An exposed β-strand edge poses a double problem in recognition: its backbone offers hydrogen bonds in a fixed register, while the side chains around it mix oily surface with charge. The site considered here, on a FAS1-like dehydratase domain-containing protein from Actinomycetes, combines such an edge with neighboring helices and loops.

The target sequence is: MHMVKFPIEWGKVREYATATGAGRPAYLDNPASVIPPTFLATVVYWKAIGNTVRSAEVAEACATAGVPFDITSLLSLEQEYVFHGPPPRAGDTLLTSERLHDVRIKHGRNGPMVIVRFVVSFCGDDDKVRAECWYTSAYVQKGKS

The starting minibinder, 63 residues long, is: MIILLFLLLGGGVKVKVIITLDGKEIKEYDAEIKTPSDIDKVIDYENSKTFTLKIRLLNDYDD

All structures and binding outcomes here are computed predictions, not measurements. Residues belong to the binder unless marked as the target's.

Initially, the binder's third strand pairs with target residues L77 to F83, while its first helix sits against target T20 and P36 to T38. Each trial makes several replacements in the reference, the best design so far, and these carry forward only if predicted binding improves.

Once E25K/P36I/D40E is in the sequence, predicted affinity is about unchanged. In the helix, I36 keeps target T38 but loses target Y16 and T20, and E40 trades hydrogen bonding with target T38 for target Y27, perhaps in compensation. Position 25 lies outside the interface.

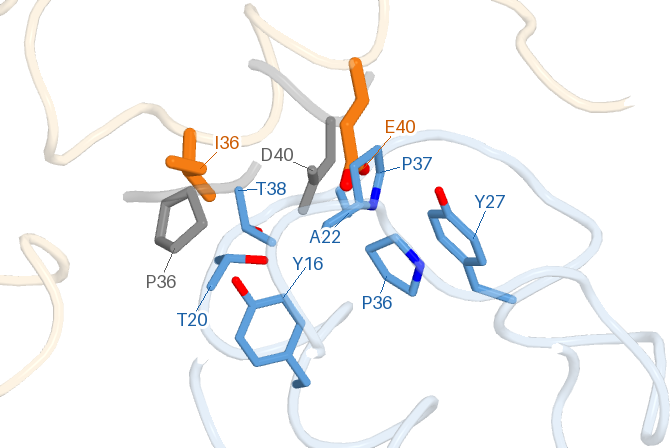
D40E and P36I are shown near target Y27 and T38, with old side chains gray, new ones orange and target residues blue. Here and below, any dashes link polar atoms that lie close in one sampled model; only those that persist from model to model count as bonds in the text.

With T35N/D40M/Y61R, the modeled interaction is essentially undisturbed. Loop residues 35 and 61 lose their contacts, and methionine lies against target Y16, P36 and T38 without aspartate's hydrogen bonds. The contacts do not explain why these losses cost so little.

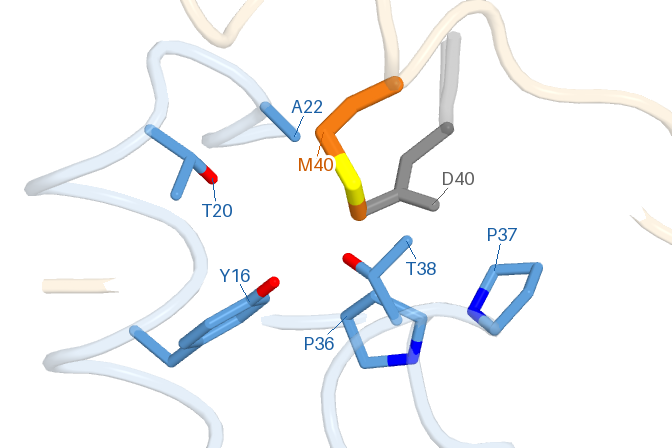
D40M is shown beside target Y16, P36 and T38.

For S37Q/K41L/D63Y, binding is expected to stay level with the reference. Helix residue 37 loses its hydrogen bond to the target T20 backbone, while L41 meets target A22 and R24 and the terminal Y63 reaches target L77. Gains and losses may cancel.

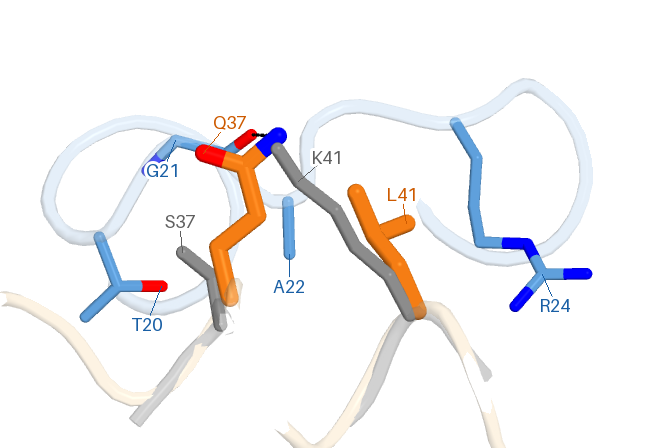
S37Q and K41L are shown with target T20, G21, A22 and R24.

Once I55V/R56G/D60I is introduced, predicted affinity is lower. V55 preserves strand pairing, and position 60 stays peripheral. Glycine removes the salt bridge from R56 to target E78 and may loosen the strand, although K54 picks up a bridge to that glutamate.

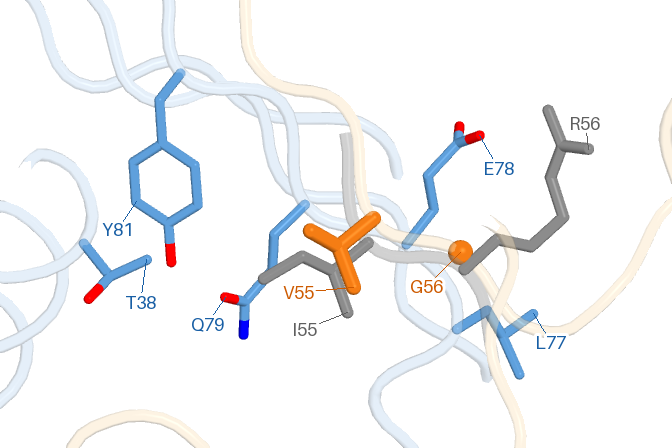
I55V and R56G are shown opposite target L77, E78 and Q79.

Due to M1V/D40L/F51D, the modeled interaction is severely undermined. Strand residue 51 loses its aromatic contact with target P37 and F83, and its backbone pairing moves from target F83 to G85 as the binder shifts. L40 loses hydrogen bonding, and V1 stays free. Since D40M was tolerated, exchanging the ring for a charge seems the likelier cause.

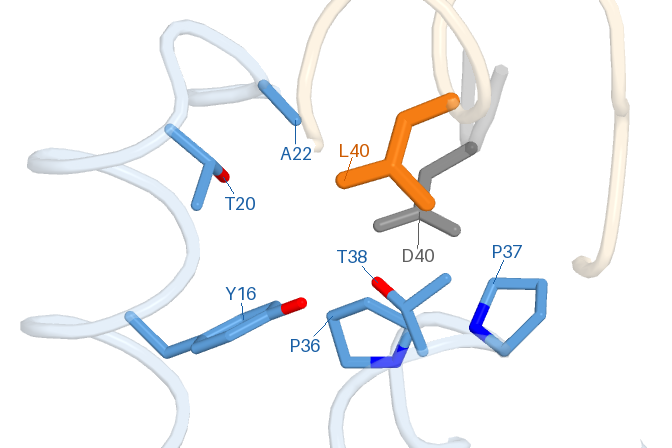
D40L is shown beside target P36, P37 and T38.

For D38S/V42E/T52I, binding is expected to increase, and this variant becomes the reference. On the strand, threonine touches target V82, whereas isoleucine spans target E80 and V82, adding nonpolar surface while keeping a β-branched shape. Helix residues S38 and E42 make little or no contact, though they could contribute indirectly.

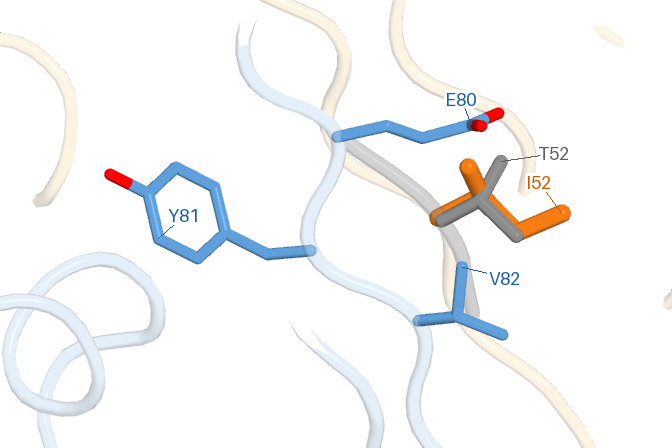
T52I is shown across from target E80, Y81 and V82.

With F6T/S48Q/L57G in place, predicted affinity is much lower. G57 still pairs with the target L77 backbone but has no side chain to lay against it, and loop residue 6 largely withdraws from target S76. Position 48 remains marginal. Lost packing and a more flexible strand are plausible causes.

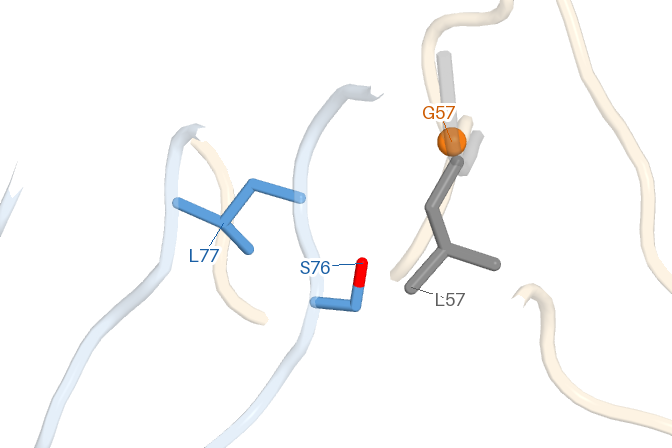
L57G is shown next to target S76 and L77.

Owing to K41R/E46H/I55V, the computed interaction is weakened. In the loop after the helix, H46 keeps contact with target V34 but lacks glutamate's salt bridge to target R89. R41 only grazes the target. V55 retains its backbone bond, yet it has now appeared in both weakened variants that contain it and may share the blame.

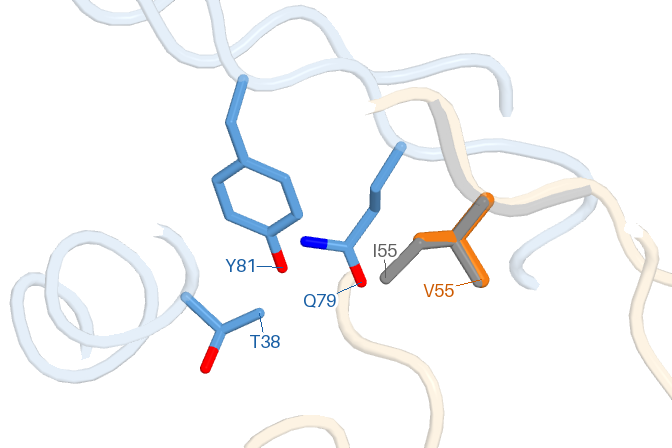
I55V is shown with target T38, Q79 and Y81.

For K41V/L53F/I55Y, binding is expected to fall sharply. The strand's new rings add contacts, F53 with target P37 and T38 and Y55 with target Q79 and Y81, and the V41 backbone bonds to target R24. However, D40 loses its hold on target T38, suggesting that the added bulk crowds the helix.

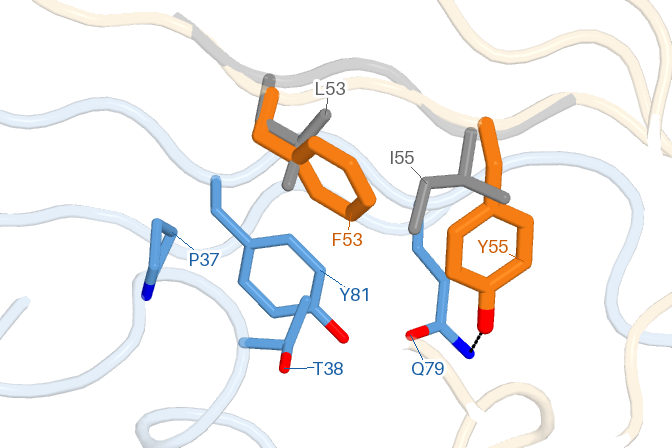
L53F and I55Y are shown among target P37, T38, Q79 and Y81.

Once I3P/D40E/I43M is in the sequence, predicted affinity is far lower. In the loops, P3 only brushes target Y135, where isoleucine rested, and M43 loses target P37 and R24. E40 retains just a hydrogen bond to target T38. Packing thins at every replaced position, so the cost may be shared.

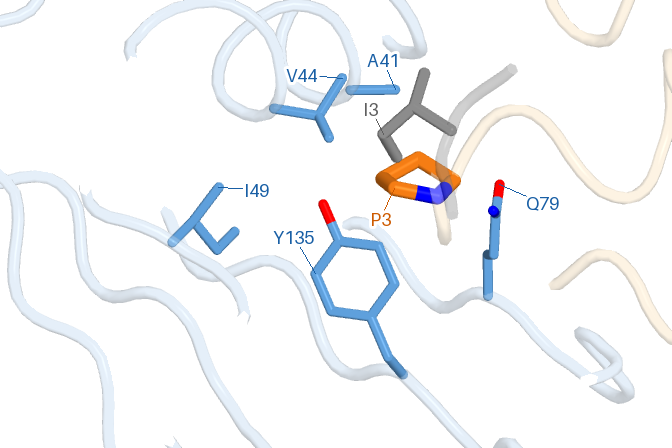
I3P is shown near target A41, Q79 and Y135.

Due to Y45F/T50M/L53F, the modeled interaction is undermined. F45 keeps its nonpolar neighbors but lacks the hydroxyl that bonds to the target I35 backbone. M50 adds only glancing contact. F53 again reaches target P37 and T38, this time as I43 and P36 lose them, which may reflect competition for space.

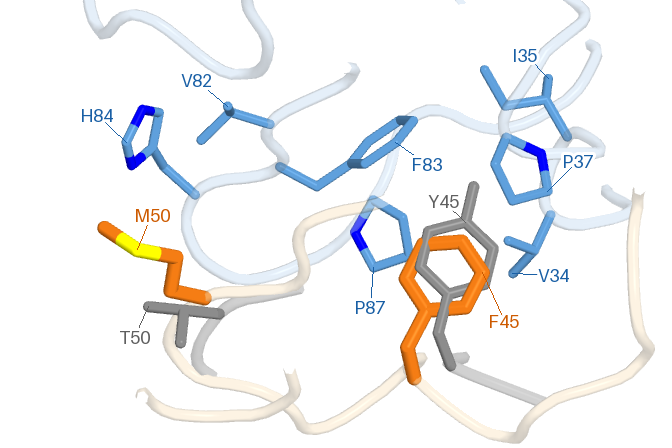
Y45F and T50M are shown with target I35, P37, F83 and P87.

For F6L/S48T/L57F, binding is expected to decrease. F57 spreads beyond leucine's footprint to cover target S76 through Q79, but L6 loses target S76 and T48 remains marginal. The ring at position 6 may matter, or phenylalanine may fit position 57 poorly despite its wider reach.

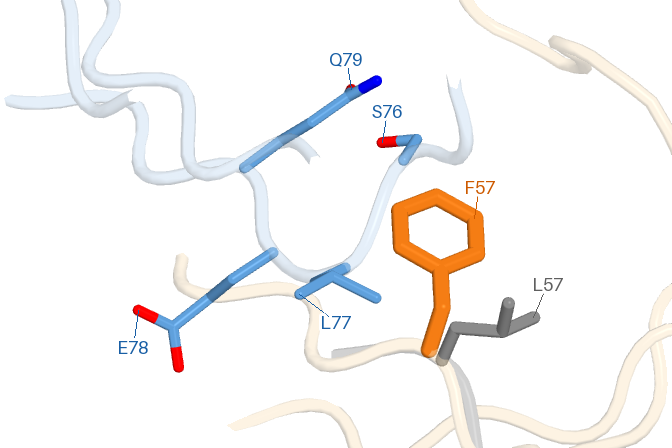
L57F is shown along target S76 to Q79.

With D40E/E42V/I52T in place, predicted affinity is much lower. Restoring threonine gives up contact with target E80, and E40 leaves target P36 and P37. V42 touches target R24, apparently without compensating. The result fits a useful role for I52 but does not isolate it.

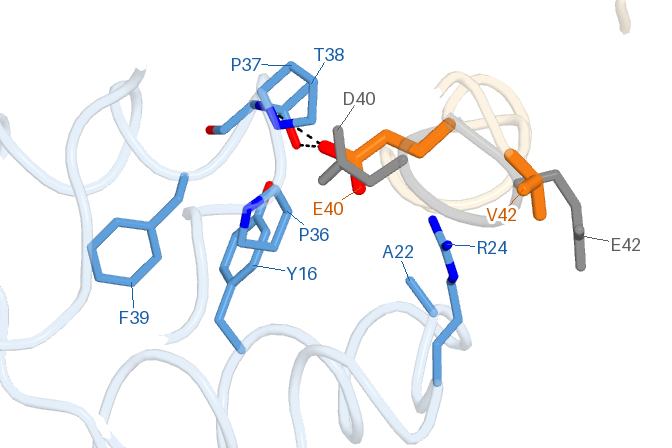
D40E and E42V are shown near target R24, P37 and T38.

Through L4I/F6L/Y45M, the computed interaction is greatly weakened. Methionine preserves tyrosine's contacts with target P37, F83 and P87 but not its hydrogen bond, and neighboring E46 loses packing. L6 again leaves target S76, while I4 scarcely reaches target V44. Either lost ring could matter.

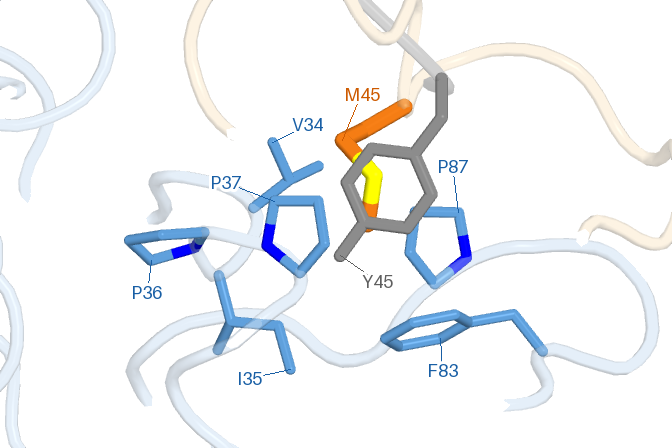
Y45M is shown with target I35, P37, F83 and P87.

For T35H/Y45M/Y61W, binding is expected to decline. H35 gains contact with target Y16 and T20, while W61 exchanges target M113 and V140 for target N110. M45 again lacks the bond to target I35, a loss common to every replacement of this tyrosine and so a plausible contributor.

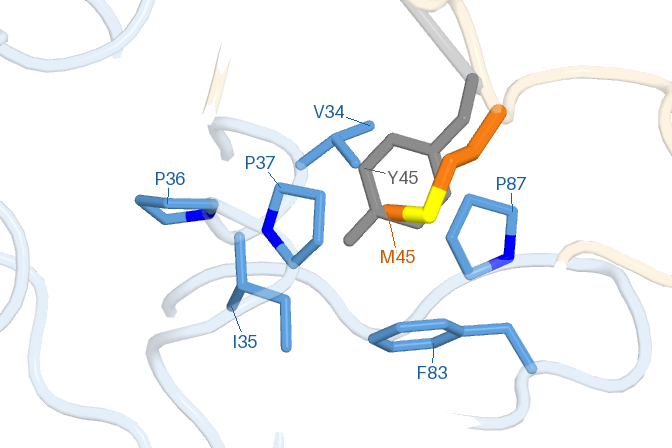
Y45M is shown amid target V34, I35, P37 and F83.

Once F6Y/D40E/R56D is introduced, predicted affinity is far lower. D56 puts a negative charge beside target E78, where arginine formed a salt bridge, so repulsion is a likely factor. The binder also shifts, Y6 leaves target S76, and E40 loses the bond to the target T38 backbone.

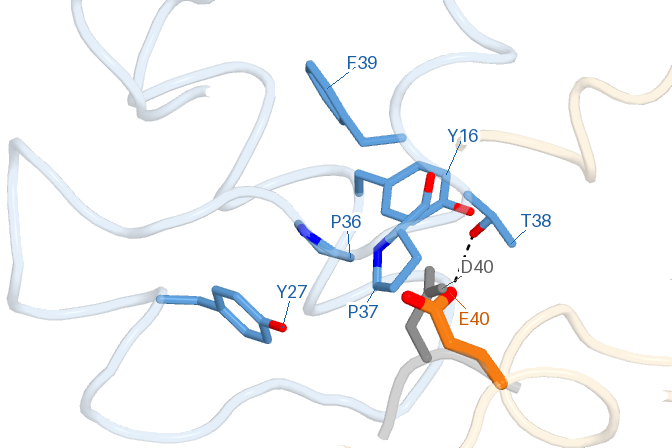
D40E is shown beside target P36, P37 and T38.

Due to F6L/T35N/D40E, the modeled interaction is undermined. Here E40 reproduces aspartate's contacts, but I43 slips off target P37, L6 only skims target S76, and N35 loses a faint contact with target T20. Small packing losses may add up.

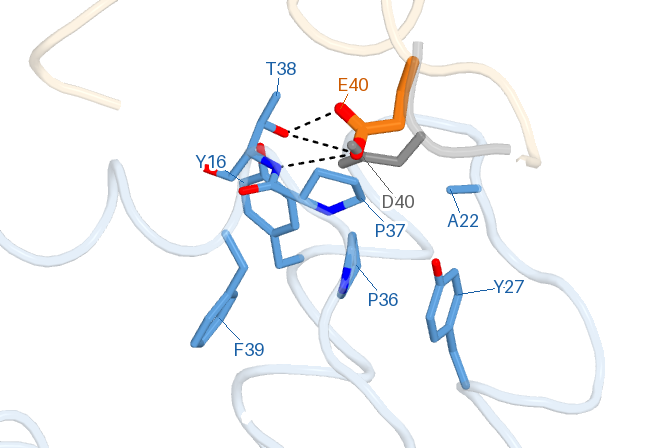
D40E is shown with target Y27, P36, P37 and T38.

For L5P/L7I/D62N, binding is expected to increase, and this variant becomes the reference. Neither leucine had steady contact, whereas P5 nestles against target V44, Q79 and Y135 and I7 meets target T38. L4, F6 and L8 also gain contacts, suggesting that proline's rigid ring organizes the loop. In the tail, N62 adds a hydrogen bond to the target L77 backbone, so either end could be responsible.

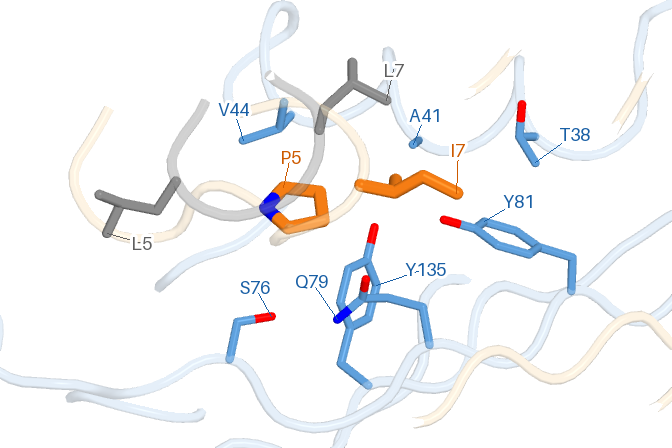
L5P and L7I are shown near target T38, V44, Q79 and Y135, with the old binder laid onto the new pose.

This last reference is the best design overall. It carries L5P/L7I/D38S/V42E/T52I/D62N and is predicted to bind far better than the starting design.

Its sequence is: MIILPFILLGGGVKVKVIITLDGKEIKEYDAEIKTPSSIDKEIDYENSKTFILKIRLLNDYND

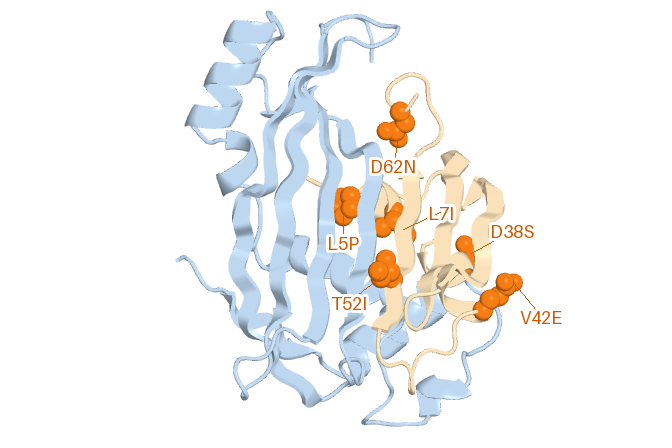
The whole final complex is shown with the target pale blue, the binder pale orange and side chains that differ from the start as orange spheres.

For this target, the predictions favor a paired strand with close packing around it, although grouped replacements make each residue's role an inference. Along the strand they favor an aromatic F51 against target P37 and F83, a branched nonpolar I52 over target E80 and V82, aliphatic residues at 53, 55 and 57, and a positive R56 facing target E78. In the preceding loop they favor I43 against target P37, the ring and hydroxyl of Y45, and an acidic E46 near target R89. D40 suits target T38, though glutamate and methionine are each tolerated in an early variant.

At the ends of the chain, the predictions favor a nonpolar loop containing I3, P5, F6 and I7, and an amide at 62 that reaches the target backbone. They disfavor variants with glycine in the strand, acid at 51 or 56, or larger rings at 53, 55 and 57, even when those rings touch more of the target.